# Designing a nanobody against DmX-like protein 2

Target, DmX-like protein 2 from Sarcoptiformes (possibly one domain of it): MQCHSKTASDFTFLGASSLVMTAGQSADHKNIALWDTLLPQKKCLVTSFACHEHSGASAILYAPLNQLLITGGKKGDVFVFDMRQRVQRDRFQAHESAVKCMALDPGEEFFVTGSADGDIKVWGLGAVRILFYSFPGEHSRSTLFRNIGMGVSHLYVDQNGRLFSCGADGSMKFRQLPDRGINNIINTI

Starting nanobody, numbered sequentially along the chain: QVQLVESGGGLAQAGGSLRLSCAASGRLSSDYITAWFRQPPGKEREFVAAGAWSDGSTYYADSVKGRFTISRDNAKNTVYLQMNSLKPEDTAVYYCAAEENKGYLNIRSADYWGQGTQVTVSS

Computed backbone of the complex, before any changes:
């Protein structure tokens, strides 16, 4: 099934349903699309969204408890859509390079972005965009040459708030994030 | 170059109210975020509340949610923190902070800081 005219980079299910969101790059800039996999191929497109217009979308998450769709772009930008109200709630520049991957806290207190430069950032899901943590260079290979890798390759957050990551430095790392809320806001600089 | 000046601190009884003000001198963009932080005695500075004034959205630390309200008066270039149902644990130096250029607030830092205003809540 052709989802996007140029590239298809990521997808997510909308819960335990037949609905799939795809992220990619299309000539018409509708870089996010929703599909009903129970419908015939000619009728399966439900709707599409224009975002990340000139570079394309590279990562996508769905937060079912808050009904939020979060998309990451190849220029490091992130969009947050309220799927209940069908509006764009937020946009911001998360990284200076492509958002390669994202992960969602199962309790939906935060989400995590990983960049092509190897940076990892942890963001709140609230209406004001709060950066809780920044881990620069976590998976970069900049010691001898310019970064040749793709930075952060994969992220995962488990039920206990452990963040797992891997990337271009050949490593897999994990760390325990603090409380899922922000009641423990500590400057660790 | 922006200066932030807090006022309105002082002594309150538990269960009482105070309103803090943060006046900004200089020009802040319409996309700026303001926040209140506080430093309790002998503890590290902690986040209290934030407002994103491009769309009016707000965010609160769990410890103050439902009791404190952040707001802005556009005409006066002033941000307020209304503090209701005060508790002795709210005793701290309160700092106004602003972030202008990013579209998000780092919970640990900001571009501009005020000098702080003391709030003391007696039991």
């Amino acid at each position: 099934m052709q989802c996007h005219s140029k590239t298809a980079s990521d997808f997510t299910f909308l819960g335990a349903s037949s609905l799939v969101m795809t992220a990619g790059q299309s000539a018409d800039h509708k870089n996010i699309a929703l599909w009903d996999t129970l419908l015939p191929q000619k009728k399966c497109l439900v709707t599409s969204f224009a975002c990340h217009e000139h570079s394309g979308a590279s990562a996508i998450l769905y937060a079912p408890l808050n009904q939020l769709l979060i998309t990451g772009g190849k220029k490091g930008d992130v969009f947050v859509f309220d799927m209940r109200q069908r509006v764009q709630r937020d946009r911001f520049q998360a990284h200076e390079s492509a958002v390669k991957c994202m992960a969602l806290d199962p309790g939906e207190e935060f989400f995590v972005t990983g960049s092509a430069d190897g940076d990892i950032k942890v963001w709140g899901l609230g209406a004001v965009r709060i950066l809780f943590y920044s881990f620069p260079g976590e998976h970069s290979r900049s010691t001898l040459f310019r970064n040749i890798g793709m930075g952060v390759s994969h992220l995962y957050v488990d039920q206990n708030g452990r963040l797992f990551s891997c990337g271009a430095d050949g490593s897999m790392k994990f760390r325990q994030l603090p409380d899922r809320g922000i009641n423990n806001i500590i400057n660790t600089i | 170059q922006v200066q932030l000046v807090e006022s309105g601190g002082g002594l309150a009884q538990a269960g009482g109210s105070l309103r803090l003000s943060c006046a900004a001198s200089g020009r802040l963009s319409s996309d700026y975020i303001t926040a209140w932080f506080r430093q309790p005695p002998g503890k590290e500075r902690e986040f209290v509340a934030a407002g994103a004034w491009s769309d009016g959205s707000t965010y609160y630390a769990d410890s103050v949610k439902g009791r404190f309200t952040i707001s802005r008066d556009n005409a006066k270039n002033t941000v307020y923190l209304q503090m209701n149902s005060l508790k002795p644990e709210d005793t701290a130096v309160y700092y106004c902070a602003a972030e202008e250029n990013k579209g998000y607030l780092n919970i640990r830092s900001a571009d501009y800081w005020g000098q702080g205003t003391q709030v003391t809540v007696s039991s």

All structures and binding effects here were computed, not observed.

## Trial 1: Y104D

With the starting design as the baseline, Y104D sharply lowered predicted affinity. The binder's Y104, in CDR3, had packed against target W123, R129 and L131, but the aspartate variant had no reliable pose. A short, charged side chain probably could not replace a ring lying against largely nonpolar surfaces.

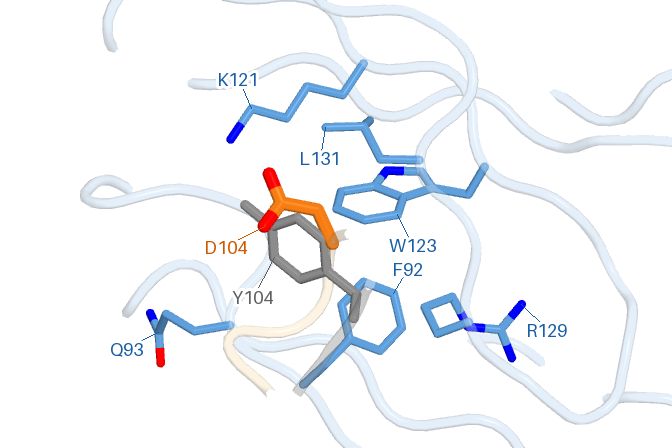
Y104D with target W123, R129 and L131, showing the old side chain in gray, the new one in orange and target residues in blue. Each close-up shows one of several predicted models, with close polar atoms joined by dashes; a bond that most other predictions lack is treated as absent in the text.

## Trial 2: Y32A

The Y32A variant was predicted to perform better than the starting design and became the running best. Neither side chain at this CDR1 position made a steady target contact. However, binder I33 took over from binder A52 in packing against target V128, so removing the ring may have let the loops settle differently.

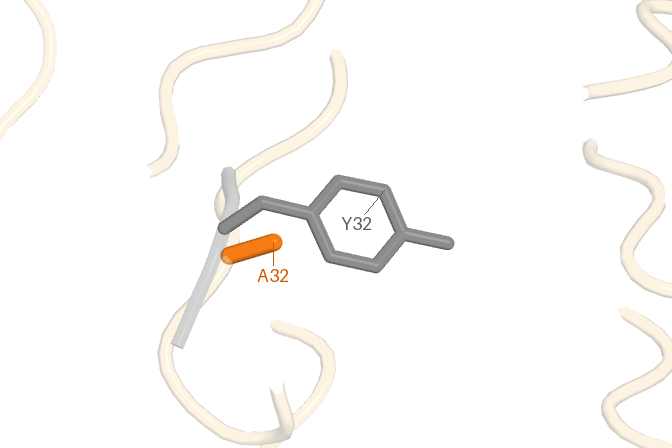
Y32A, with no target residue near enough to draw.

## Trial 3: L105D and R108K

When L105D and R108K were modeled in CDR3, the complex was strongly destabilized, leaving no dependable pose. Binder L105 had formed backbone hydrogen bonds with target R129 and L131, while binder R108 had packed against and hydrogen-bonded to target Y133. Aspartate favors strand-like backbone pairing poorly, a plausible cause, although the lysine's part could not be separated.

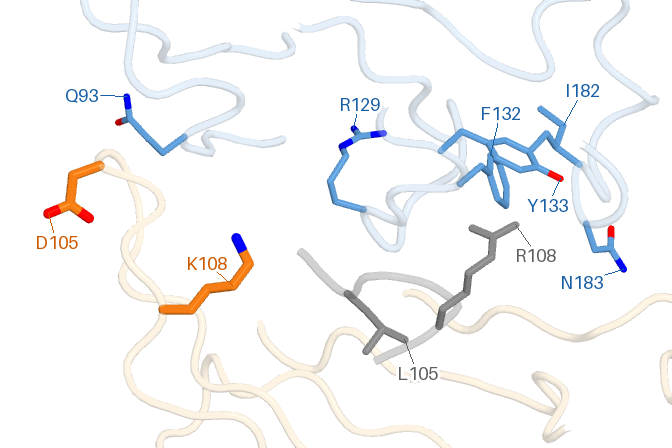
L105D and R108K with target R129, F132 and Y133.

## Trial 4: A52K and I107L

Under A52K and I107L, predicted affinity went up, and both were carried forward. In CDR2, binder K52 only grazed target A127 and V128, much as alanine had grazed V128. In CDR3, L107 kept isoleucine's packing on target I130 and F132, though its backbone hydrogen bond to target L131 was absent from this model. Binder L105 gained packing on I130. The hydrophobic fit may have improved, but neither substitution could be credited alone.

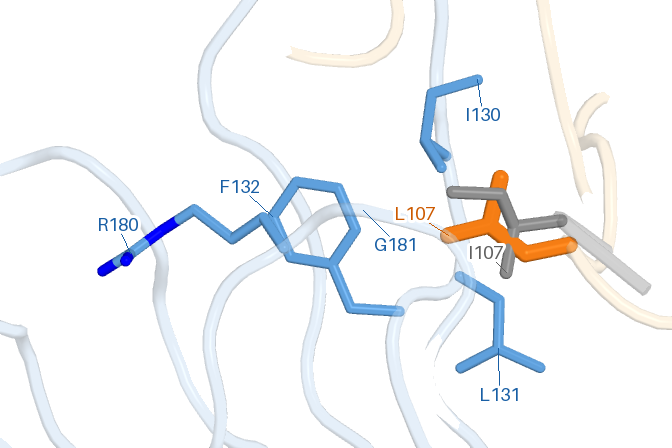
I107L with target I130, L131 and F132.

## Trial 5: R108N

Basically, R108N left predicted binding where it was, and the running best stood. By then the binder's arginine only brushed target Y133, and asparagine made no steady contact. The long, positive side chain appeared dispensable.

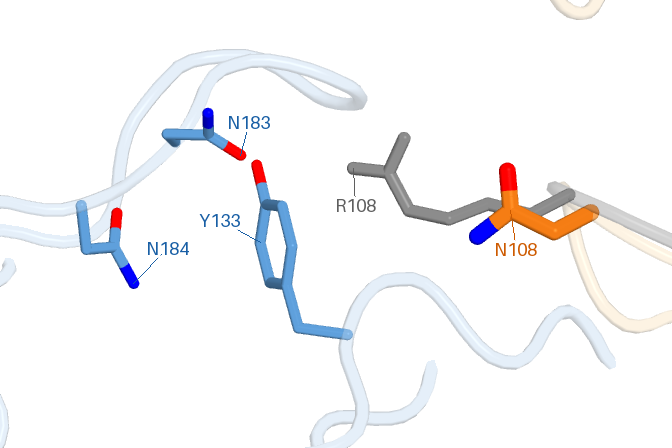
R108N with target Y133, N183 and N184.

## Trial 6: A50T, S57R, Y59L and Y104I

Relative to the running best, A50T, S57R, Y59L and Y104I together greatly lowered predicted affinity, and no pose could be trusted. In CDR2, binder A50 and S57 had only skimmed the target around V128, whereas Y59 had packed on target V128, I130 and F132. Binder Y104 had covered target F92, W123, R129 and L131. Losing both broad rings was a likely cause, though the other substitutions may have contributed.

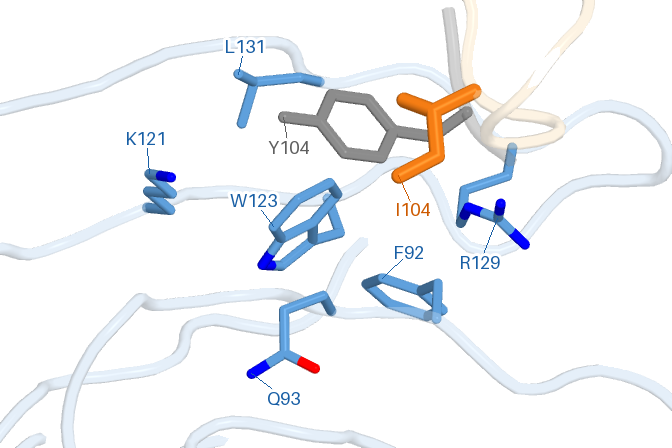
Y104I with target F92, W123, R129 and L131.

## Trial 7: S57P and Y59K

The variant with S57P and Y59K was predicted to perform worse than the running best. Binder P57 packed on target A127, which serine had hardly reached. K59 still lay against target V128 and I130 but lost F132, and binder L105 lost its packing on I130. Lysine's slender, charged chain may have covered this hydrophobic patch less well than tyrosine, although proline could also have strained CDR2.

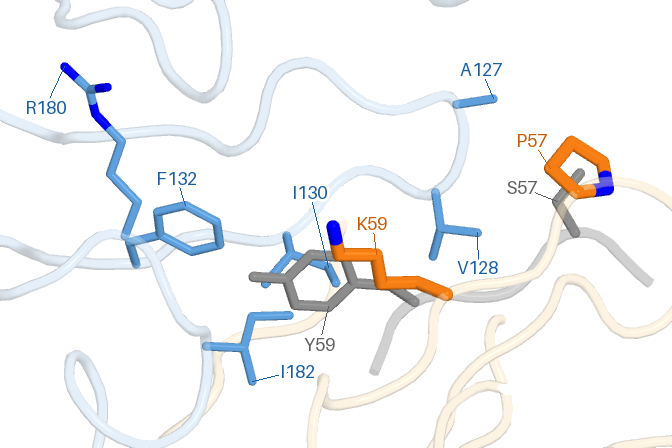
S57P and Y59K with target A127, V128, I130 and F132.

## Trial 8: Y104R

When Y104R was modeled, the complex was severely destabilized. The tyrosine's packing on target F92, W123, R129 and L131 gave way to an uncertain pose. Arginine can stack on aromatic rings, but here it would bring positive charge near target R129. Since aspartate had also fared badly, the site seemed to prefer an uncharged ring to either charge.

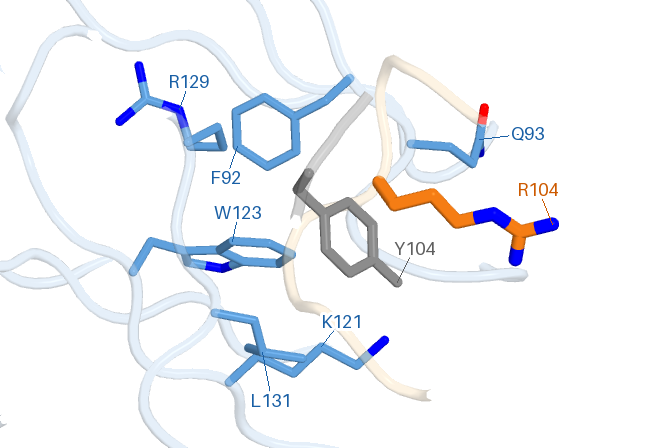
Y104R with target F92, W123, R129 and L131.

## Trial 9: L105W and R108S

Under L105W and R108S, predicted affinity fell steeply, with no credible pose. Binder R108 had been marginal and had tolerated asparagine, so suspicion fell mainly on the tryptophan. Its bulk may have disturbed the backbone pairing with target R129 and L131 and the fit against target I130.

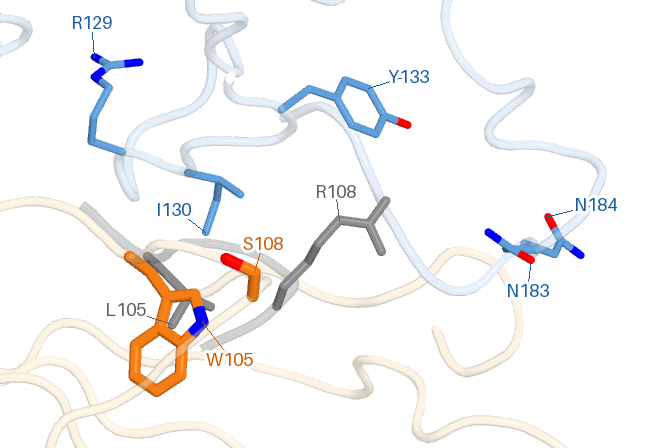
L105W and R108S with target R129, I130 and Y133.

## Trial 10: Y59W and G103A

Basically, Y59W with G103A pushed predicted binding far downward, and the pose became unreliable. Binder Y59 had covered target V128, I130 and F132, while G103 in CDR3 had lightly touched target F92 and R129. The larger ring may have fitted poorly, or alanine may have restricted the loop just before Y104.

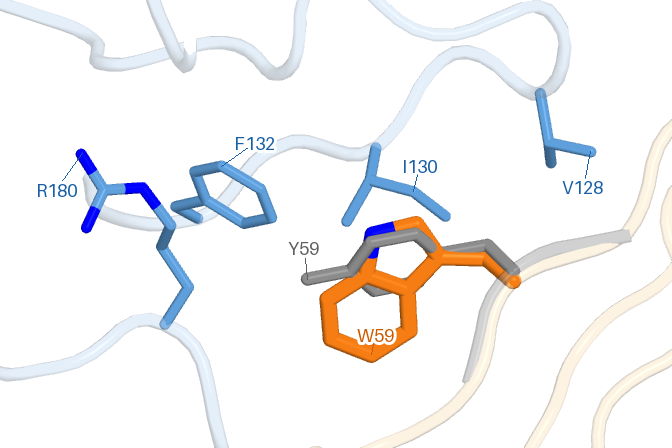
Y59W with target V128, I130 and F132.

## Trial 11: S57Y, Y59I, L105Y and N106L

Against the running best, S57Y, Y59I, L105Y and N106L lowered predicted affinity by a wide margin. No convincing pose remained. The set altered binder Y59's hydrophobic contacts, the backbone-paired L105, N106's packing on target L131 and the peripheral S57 all at once, so no single cause could be assigned.

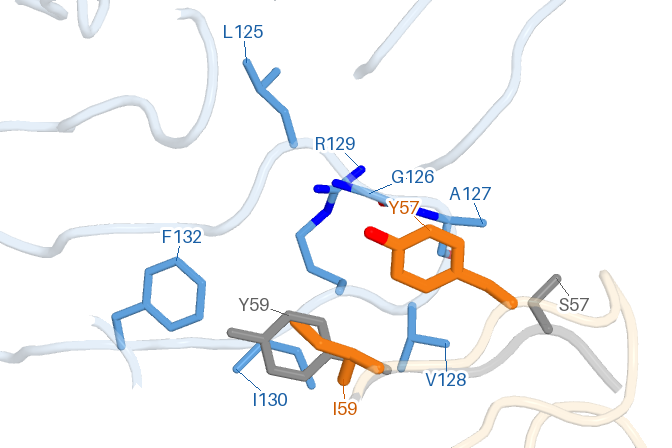
S57Y and Y59I with target A127, V128, I130 and F132.

## Trial 12: D31N, N106D, R108N and S109N

The variant with D31N, N106D, R108N and S109N was predicted to outperform the running best, and all four were kept. Binder positions 31 (CDR1) and 109 (CDR3) had no steady contact before or after. D106 packed on target L131 as asparagine had, and N108 grazed target F132 where arginine had grazed Y133. Binder framework residue F47 lost its packing on target I182. These contacts did not explain the gain.

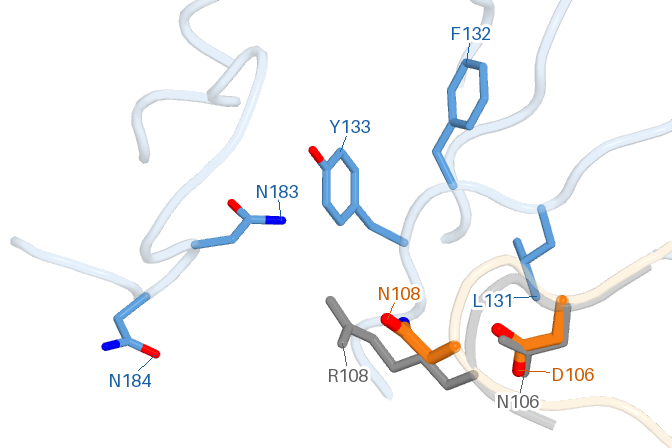
N106D and R108N with target L131, F132 and Y133.

## Trial 13: Y104N and L105I

When Y104N and L105I were modeled, the complex was greatly destabilized and could not be placed with confidence. Asparagine removed the ring that had rested on target W123, R129 and L131, which probably mattered most given the earlier results at 104. Isoleucine's branch near the backbone may also have changed the fit against target I130.

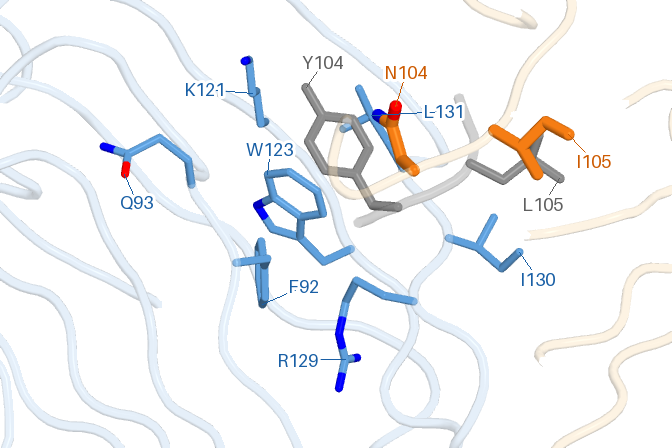
Y104N and L105I with target W123, R129, I130 and L131.

## Trial 14: L105Y

Under L105Y alone, predicted affinity dropped sharply, leaving no reliable pose. Although binder L105 hydrogen-bonded to target R129 and L131 through its backbone, its side chain evidently mattered too. Leucine's size and shape probably let it pack on target I130 while keeping the backbones aligned.

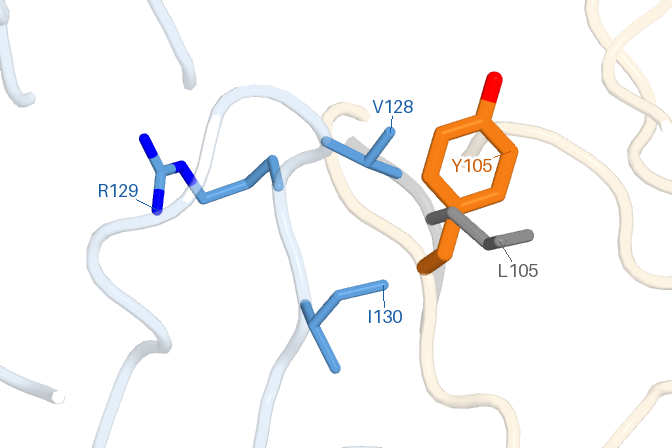
L105Y with target V128, R129 and I130.

## Trial 15: Y59W and N108M

Basically, Y59W with N108M drove predicted binding steeply downward. Yet binder W59 kept the packing on target V128, I130 and F132 and added G126 and I182, while binder S57 gained packing on target A127. M108 merely grazed target F132, as asparagine had. The broader contact did not account for the loss. Tryptophan was the likelier cause, since both variants carrying it fared badly, but it was never tested alone.

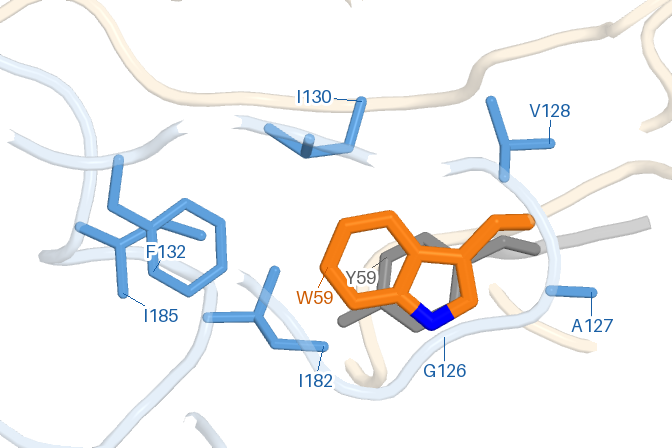
Y59W with target G126, V128, I130, F132 and I182.

## Trial 16: G103Y

With the running best as the baseline, G103Y lowered predicted affinity. Like glycine, the tyrosine only brushed target F92 and R129, adding a light touch on target R91. It thus gained little packing and may have cost CDR3 useful backbone freedom.

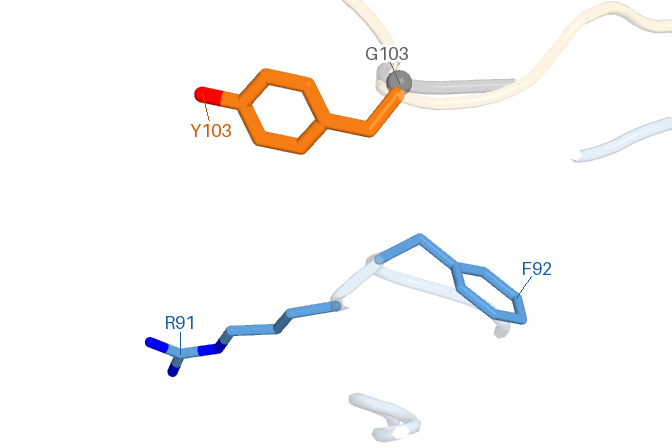
G103Y with target R91 and F92.

## The final design and what the target favors

The overall best came from trial 12 and carried D31N, Y32A, A52K, N106D, I107L, R108N and S109N. It was predicted to bind far better than the starting nanobody, with a confidently modeled interface.

Final sequence: QVQLVESGGGLAQAGGSLRLSCAASGRLSSNAITAWFRQPPGKEREFVAAGKWSDGSTYYADSVKGRFTISRDNAKNTVYLQMNSLKPEDTAVYYCAAEENKGYLDLNNADYWGQGTQVTVSS

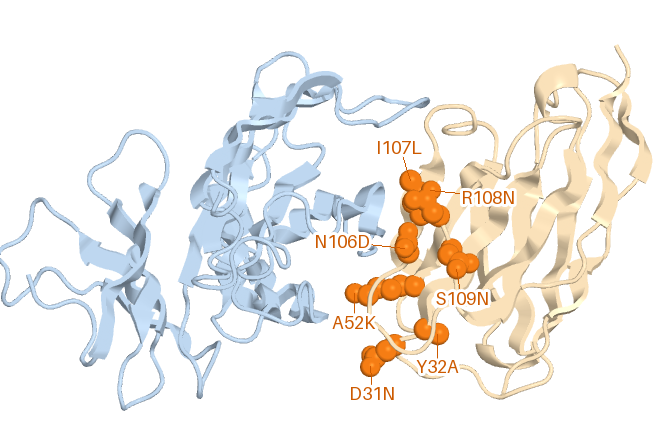
The final complex, with the target in pale blue, the binder in pale orange and side chains that differ from the start as orange spheres.

The predictions favored a CDR3 paired with the target's backbone where a loop runs into a strand: binder L105 bonded to target R129 and L131, and binder L107 to L131. Around that pairing, they favored tyrosine at binder 104 against target W123, R129 and L131, leucine at 105 against I130, and a branched hydrophobic residue at 107 against I130 and F132. Binder Y59 covered target V128, I130 and F132, and binder I33 added packing on V128. Aspartate or asparagine at binder 106 could rest on target L131, while 108 needed no positive charge.

The predictions argued against charge at binder 104 and tyrosine at 103 or 105. Every variant that replaced Y104, L105 or Y59 was predicted to bind worse, although Y59 was only ever changed alongside other residues. Overall, they favored keeping those three side chains and G103, and refining the positions around them.